Biochemist: How does a nanobody grip a largely helical surface where acidic side chains, which favor water or hydrogen bonds, lie beside hydrophobic ones that favor burial? The target is a RelE/ParE family toxin from a Capnocytophaga type II toxin-antitoxin system.

Target sequence: MKVFWADTATYELEQTLSYWTIHNMSTTYSDKIHAEVVKAINEIKNNPDFSGRYITELRAYQKIILKGKFSLYYEIEEVDGEKIIHIIRFRSNKQKPLY

Starting nanobody: EVQLVESGGGVVQPGGSLRLSCAASGFTSSLLPMYWYRQAAGIERELIASITSGGIAGYVDSVKGRFTISRDNSENTMYLQMNSLRAEDTGLYYCAKYLDLDYDYSDSGRSDPLVWGQGTLVTVSS

Predicted complex (target, then binder):
């Protein structure tokens, strides 16, 4: 199953990793964020319809990670019976909600 | 197989300059931050600089204004320009990069999300 990252989502993840690395003068927390994102991607690949909560207003799924601190937002596209996952946003849950 | 290789270390006088390089190979994308760390004898590795794939850099206070991190994604290479070197800058300099988000940890036996190079030695002495 293919997973693609939108430019916006990639930028948001990089900014988050970079912010916490410099803020803490250490990669300890950014390593944890990265690991949780990898885990979430694998969970989505295994069961995309049930791994996240569907948000009608966004037409996208929300996968909450790291004990509620961050969310991945993704869309499911079907092409010839095959599912393709598009990661469209990565957000801190302390930010203003997308919906 | 993912790999990072540092080069450019050497012996330099205080006030001198060096440019370090870090060549990345085996990664499927140029995304995610890369880092420079250094390690003085008897001390833990310390972060000194970070750079995003879009070229946004961050520095710890001890090197800010003296060191410049840069990145050439087309060459899969990161650089550290070190100016106004001091004796306290002596140490092994390592680059690090996060594994791609689709990396299959089960194939490699790896559990650490950062790939590390072997280091390049910088010695600042008169």
């Amino acid at each position: 199953m293919k997973v693609f990252w939108a430019d916006t989502a990639t930028y948001e993840l990089e900014q988050t990793l970079s912010y916490w690395t410099i803020h803490n003068m250490s990669t300890t927390y950014s390593d944890k964020i990265h690991a949780e994102v990898v885990k979430a991607i694998n969970e989505i690949k295994n069961n995309p319809d049930f791994s996240g909560r569907y948000i009608t207003e966004l037409r996208a799924y929300q996968k909450i990670i790291l004990k509620g601190k961050f969310s991945l937002y993704y869309e499911i596209e079907e092409v010839d019976g095959e599912k393709i996952i598009h990661i469209i946003r990565f957000r801190s849950n302390k930010q203003k909600p997308l919906y | 197989e993912v790999q990072l290789v540092e080069s450019g270390g050497g012996v330099v006088q205080p006030g001198g300059s060096l440019r370090l390089s870090c060549a990345a190979s085996g990664f499927t994308s140029s995304l995610l931050p890369m880092y420079w760390y250094r390690q003085a004898a008897g001390i833990e590795r310390e972060l000194i600089a970070s750079i995003t794939s879009g070229g946004i850099a961050g520095y710890v206070d001890s090197v800010k204004g003296r060191f410049t991190i840069s990145r050439d994604n087309s060459e899969n290479t990161m650089y550290l320009q070190m100016n106004s070197l001091r004796a306290e800058d002596t140490g092994l300099y390592y680059c690090a990069k996060y594994l791609d988000l689709d990396y299959d940890y089960s194939d490699s036996g790896r559990s650490d999300p950062l790939v590390w190079g072997q280091g390049t030695l910088v010695t600042v002495s008169s």

Structural biologist: All structures and binding effects here are computed predictions, not laboratory measurements. Numbering is sequential along each chain. Edited positions belong to the binder, and the residues they contact to the target. Each candidate is made from and compared with the running best, and its edits are dropped unless I say otherwise.

Biochemist: What comes of P to I at position 33, T to A at position 52 and L to S at position 114?

Structural biologist: P33 in CDR1 rests against E14 and L17, T52 in CDR2 against E14, and L114 in CDR3 against T27. The candidate is predicted to impair binding severely. No reliable pose emerges, so the cause stays open.

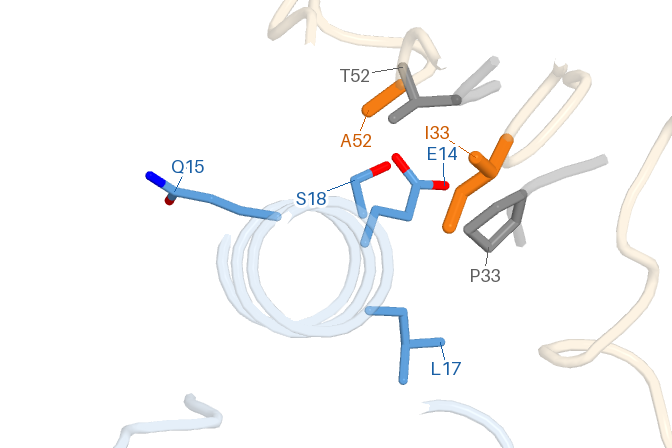
P to I at position 33 and T to A at position 52, with old side chains gray, new ones orange, and target E14, Q15, L17 and S18 blue. Only one of the repeated predictions is pictured each time, with dashes for its possible hydrogen bonds; the discussion ignores those that don't recur across predictions.

Biochemist: And L to W at position 32 with L to Y at position 114?

Structural biologist: In CDR1, L32 has a backbone hydrogen bond with E14, while L114 contacts T27. The pair is expected to reduce affinity. W32 meets L13 and L17, and Y114 hydrogen-bonds to D31, but binder Y35 loses its bond to T21. The larger rings may displace neighboring contacts.

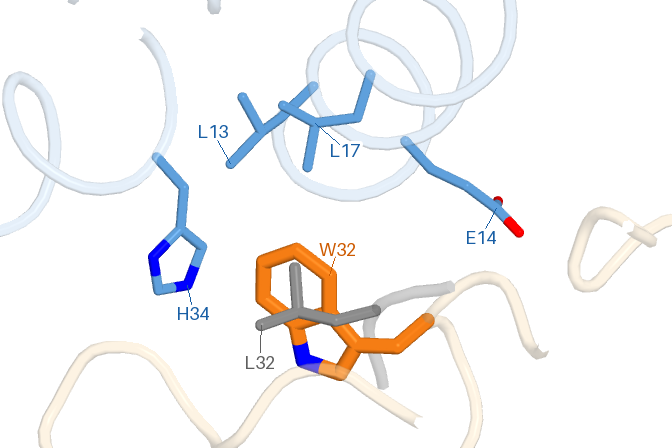
L to W at position 32, beside target L13, E14, L17 and H34.

Biochemist: What about T to K at position 52 and S to N at position 53?

Structural biologist: T52 lies against E14, which S53 holds through backbone and side-chain hydrogen bonds. These edits are predicted to impair binding, with no trustworthy pose to interpret. A positive charge near a carboxylate does not guarantee a salt bridge.

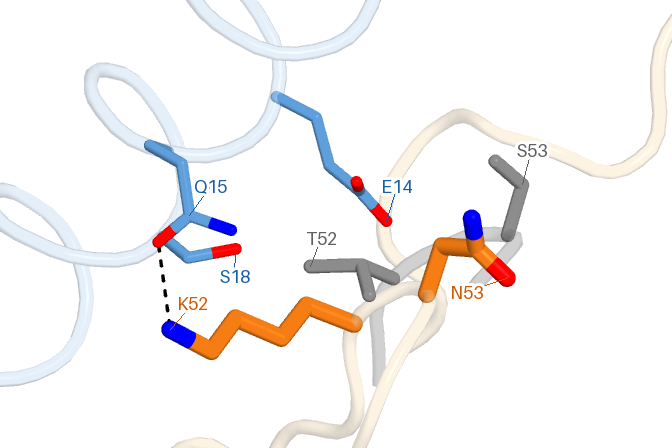
T to K at position 52 and S to N at position 53, near target E14, Q15 and S18.

Biochemist: Take G to V at position 58, L to S at position 99 and P to N at position 113.

Structural biologist: G58 in CDR2 grazes I22. In CDR3, L99 has a backbone bond with H34, and P113 sits against D31 and H34. This combination is expected to reduce affinity. V58 gains packing with I22 and S99 keeps the bond, but N113 only brushes H34, perhaps losing more than valine adds.

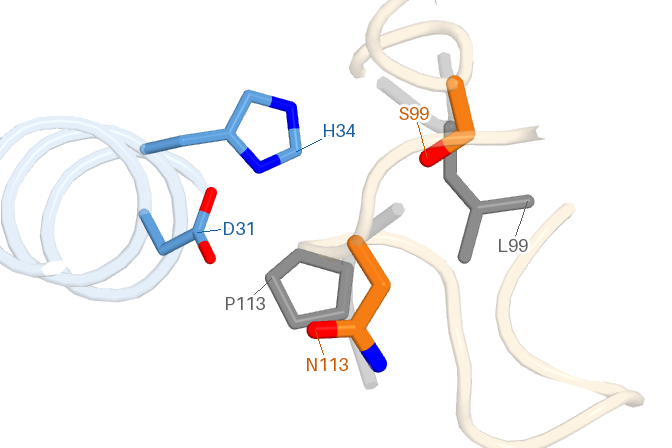
P to N at position 113 and L to S at position 99, with target D31 and H34.

Biochemist: How about L to D at position 32 with S to N at position 53?

Structural biologist: Both original residues hydrogen-bond to E14. The edits are predicted to impair binding greatly. The pose is uncertain, so repulsion between binder D32 and target E14 is only a guess.

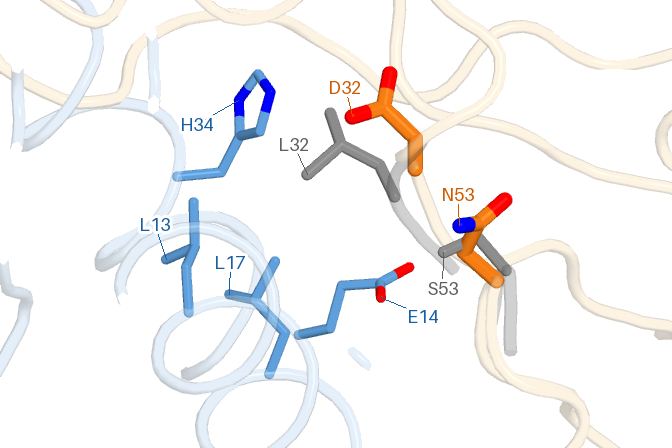
L to D at position 32 and S to N at position 53, overlaid on the earlier design's pose beside target L13, E14, L17 and H34.

Biochemist: And P to I at position 33 with T to G at position 52?

Structural biologist: P33 touches E14 and L17, and T52 touches E14. This candidate is expected to enhance affinity and becomes the running best. I33 keeps proline's contacts, reaches S18 and adds a backbone bond with E14, while G52 hardly meets E14. Isoleucine has the backbone NH that proline lacks, a plausible contribution, though neither edit is isolated.

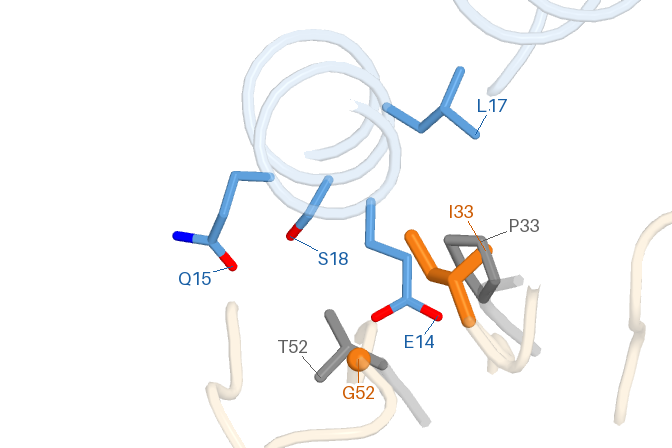
P to I at position 33 and T to G at position 52, beside target E14, Q15, L17 and S18.

Biochemist: What of L to F at position 99 and L to T at position 101?

Structural biologist: L99 has its backbone bond with H34, and L101 in CDR3 nestles among W5, L13, H34 and V37. Together the edits are predicted to impair binding. F99 keeps the bond, but T101 contacts only W5. Its new hydrogen bond there probably cannot repay the lost hydrophobic burial.

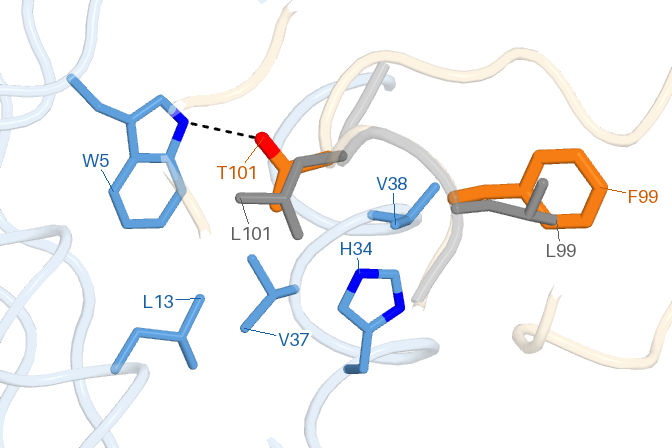
L to T at position 101 and L to F at position 99, with target W5, L13, H34, V37 and V38.

Biochemist: Consider I to Y at position 33 and G to R at position 52.

Structural biologist: I33 lies against E14, L17 and S18, and G52 skims E14. The pair is expected to reduce affinity sharply. No dependable pose results, though two bulky side chains might crowd this helix.

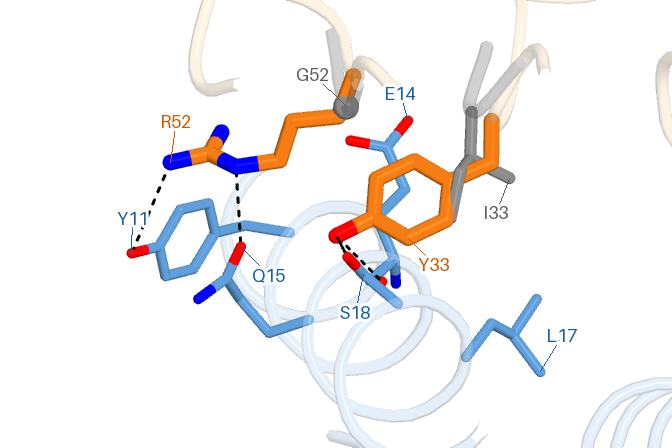
I to Y at position 33 and G to R at position 52, near target Y11, E14, Q15, L17 and S18.

Biochemist: What about G to T at position 52 and G to T at position 54?

Structural biologist: Both CDR2 glycines only graze E14. The candidate is predicted to improve binding, so both threonines join I33 in the running best. T52 again presses against E14, T54 stays peripheral, and binder L114 gains contact with D31. Restored packing around the glutamate may help.

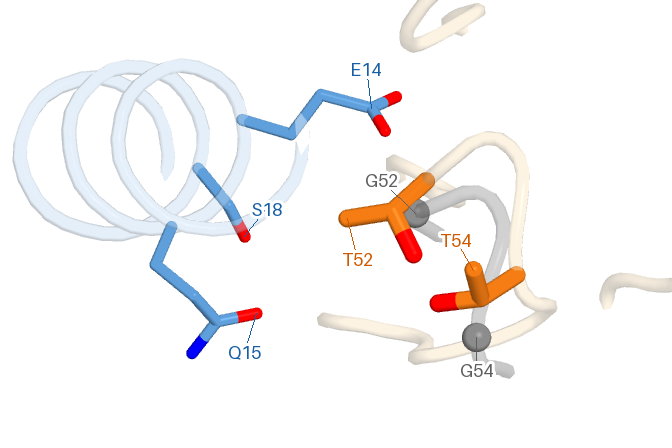
G to T at positions 52 and 54, beside target E14, Q15 and S18.

Biochemist: And I to H at position 56 with L to P at position 99?

Structural biologist: I56 in CDR2 brushes Q15, and L99 has the backbone bond with H34. Predicted affinity is essentially unchanged, so the running best stands. H56 remains marginal and P99 loses the bond, while binder framework residue L47 gains S26. Small gains and losses may cancel.

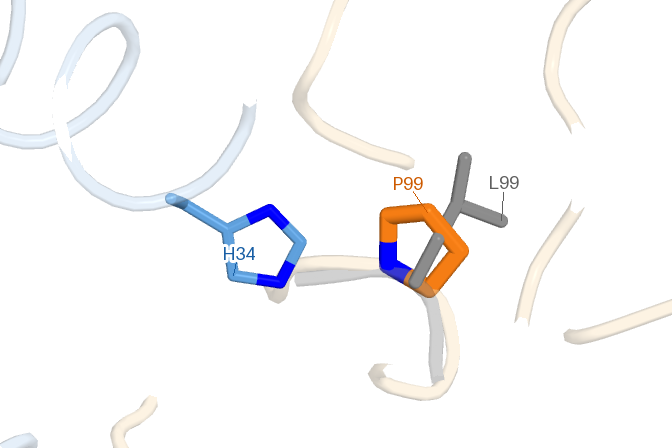
L to P at position 99, with target H34.

Biochemist: How do T to A at position 52 and P to L at position 113 fare?

Structural biologist: T52 contacts E14, and P113 contacts D31 and H34. These edits are expected to reduce affinity greatly. A52 scarcely reaches E14, L113 lies against H34 and A35, and binder framework residue Y37 loses its bond to T27's backbone. That distant loss suggests the binder sits differently.

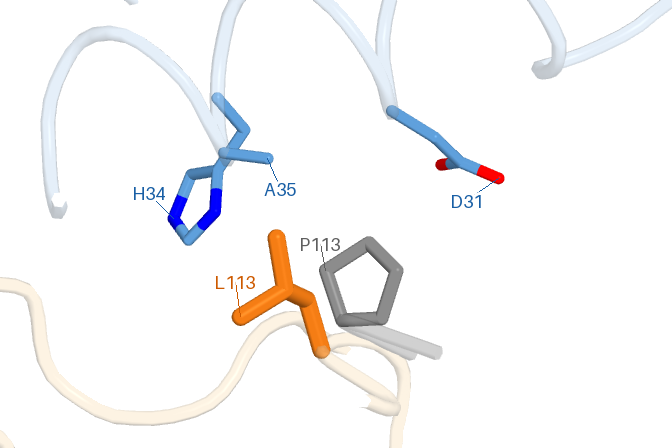
P to L at position 113, near target D31, H34 and A35.

Biochemist: Take T to L at position 52 and S to T at position 53.

Structural biologist: T52 leans on E14 and S53 hydrogen-bonds to it. The candidate is predicted to impair binding severely. L52 spreads across Y11, E14 and Q15, and T53 keeps the bonds, yet binder Y37 stops hydrogen-bonding to T27. Extra bulk in CDR2 may lever the framework away.

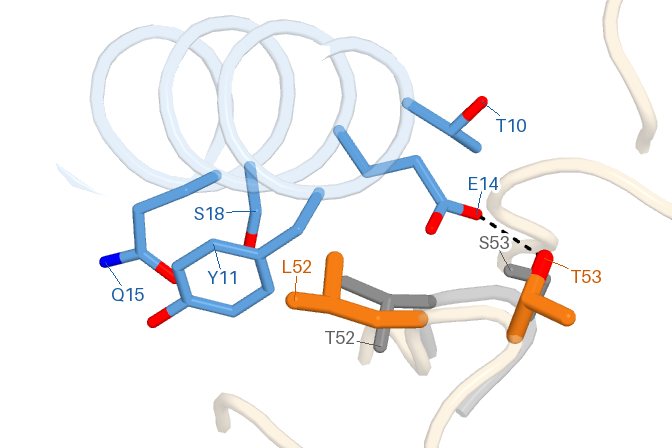
T to L at position 52 and S to T at position 53, with target T10, Y11, E14, Q15 and S18.

Biochemist: What about I to H at position 56, Y to P at position 98 and L to P at position 99?

Structural biologist: I56 grazes Q15 and L99 bonds with H34. Y98 in CDR3 touches L17, D31 and H34 and hydrogen-bonds to D31. The trio is expected to enhance affinity and is carried forward. H56 skims Q15 and S18, P98 touches only H34, and P99 has the backbone bond. The other two edits were neutral together, which points to P98 in this setting. Its sparser contacts don't explain the gain, though adjacent prolines may stiffen the loop usefully.

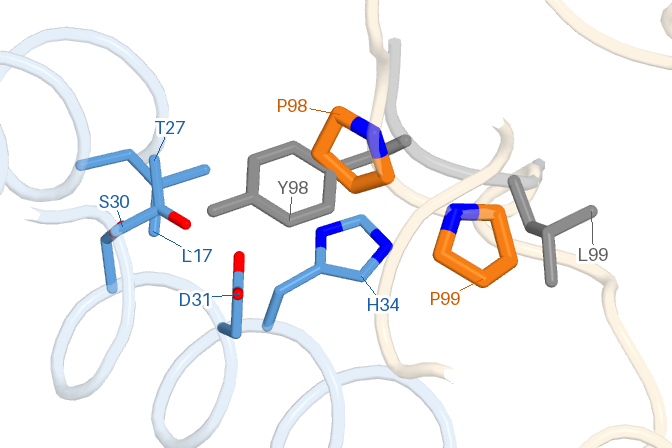
Y to P at position 98 and L to P at position 99, beside target L17, T27, S30, D31 and H34.

Biochemist: And T to N at position 52, Y to M at position 59 and D to T at position 104?

Structural biologist: T52 rests on E14, Y59 in CDR2 brushes I22, and D104 in CDR3 brushes N42. This set is predicted to impair binding strongly. N52 adds a hydrogen bond to Q15, while M59 and T104 remain peripheral. Binder Y37 loses its bond to T27's backbone and binder L47 leaves T21, suggesting a disturbed framework fit.

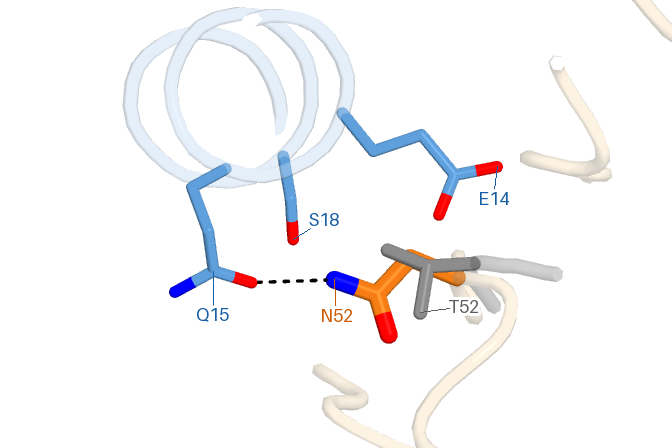
T to N at position 52, near target E14, Q15 and S18.

Biochemist: Consider S to T at position 53 with P to A at position 99.

Structural biologist: S53 hydrogen-bonds with E14, and P99 with H34. A large reduction in affinity is expected. Those bonds survive and T53 adds packing against E14, but binder Y37 loses its bond to T27's backbone. Either the added methyl or a looser CDR3 could be responsible.

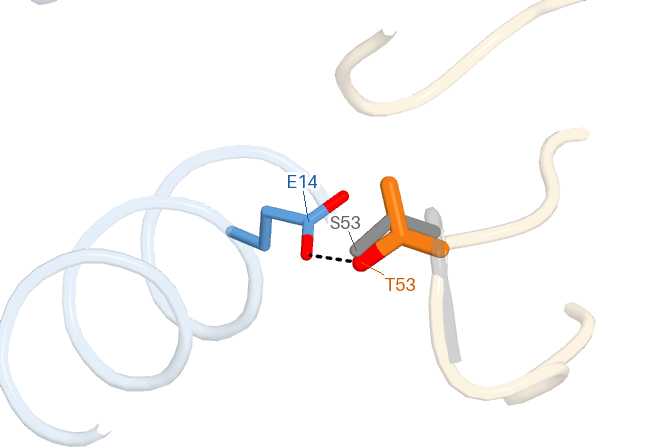
S to T at position 53, with target E14.

Biochemist: What of I to M at position 33 and L to V at position 114?

Structural biologist: I33 bonds with E14 and touches L17 and S18, while L114 rests on D31. The pair is predicted to impair binding greatly. M33 retains those partners, but V114 hardly reaches D31. Binder P113 also leaves D31, and binder Y37 loses its bond to T27's backbone. Thinner packing at D31 may contribute.

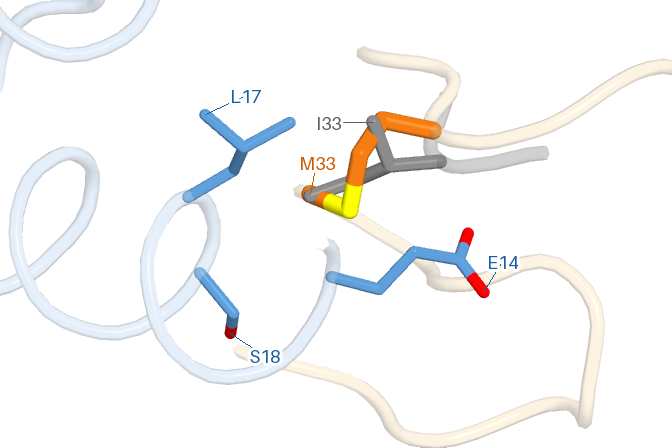
I to M at position 33, beside target E14, L17 and S18.

Biochemist: How about T to A at position 52 and H to I at position 56?

Structural biologist: T52 contacts E14, and H56 lightly meets Q15 and S18. These edits are expected to reduce affinity. A52 still touches E14 and I56 grazes Q15, but CDR1 contacts rearrange and binder Y37 loses its bond to T27's backbone, possibly reflecting a shifted pose.

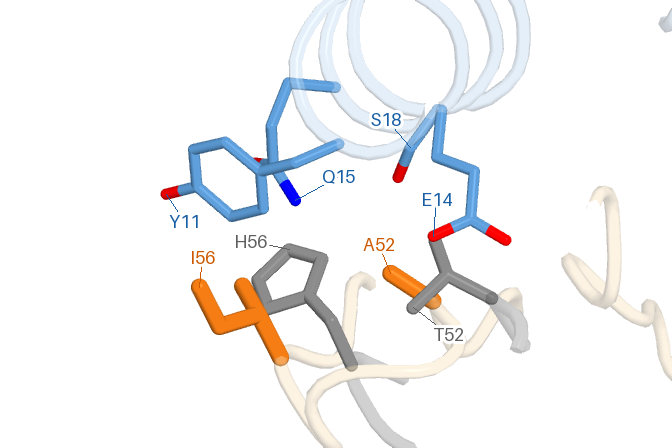
T to A at position 52 and H to I at position 56, near target Y11, E14, Q15 and S18.

Biochemist: And D to Q at position 104 with P to K at position 113?

Structural biologist: D104 skims N42, and P113 lies against D31. The candidate is predicted to impair binding. Neither new residue holds a stable contact, so lysine apparently gives up proline's packing without pairing with the aspartate.

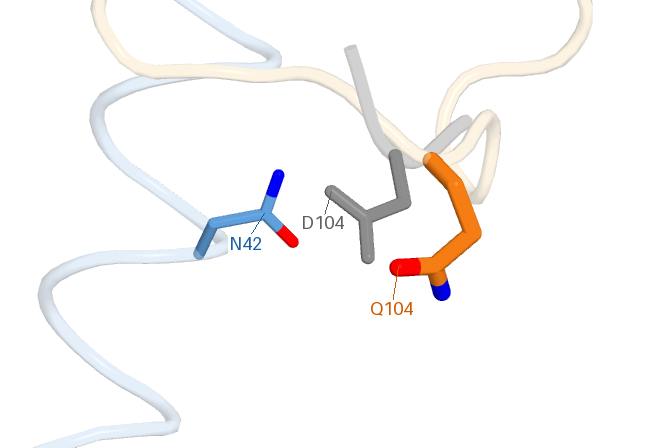
D to Q at position 104, with target N42.

Biochemist: Which design is best overall?

Structural biologist: The one carrying I33, T54, H56, P98 and P99, with T52 restored. Together these edits are expected to enhance affinity greatly over the start, and the interface is modelled with confidence.

Its sequence: EVQLVESGGGVVQPGGSLRLSCAASGFTSSLLIMYWYRQAAGIERELIASITSTGHAGYVDSVKGRFTISRDNSENTMYLQMNSLRAEDTGLYYCAKPPDLDYDYSDSGRSDPLVWGQGTLVTVSS

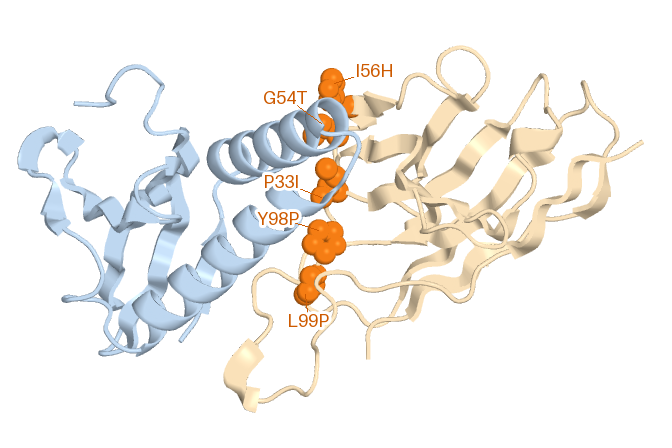
The whole final complex, with the target pale blue, the binder pale orange and side chains that differ from the start as orange spheres.

Biochemist: So what does this target want from a binder?

Structural biologist: The predictions favor a close fit around target E14, with isoleucine offering a backbone bond at binder position 33, threonine packing at 52 and a small hydroxyl from serine at 53. In CDR3 they favor prolines at 98 and 99, a hydrophobic leucine at 101 against target W5, L13 and H34, and P113 and L114 against target D31. Binder Y35, Y37, L47 and V60 cover target T21, M25 and T27, and losing Y37's bond to the target backbone repeatedly accompanies weaker predicted binding.

They disfavor bulky or positive residues at 52, larger ones at 53, a short polar one at 101, and replacements for binder L32, P113 or L114. Because the edits come in groups, these preferences are inferences, but added local contacts seem worth little when they unsettle the rest of the interface.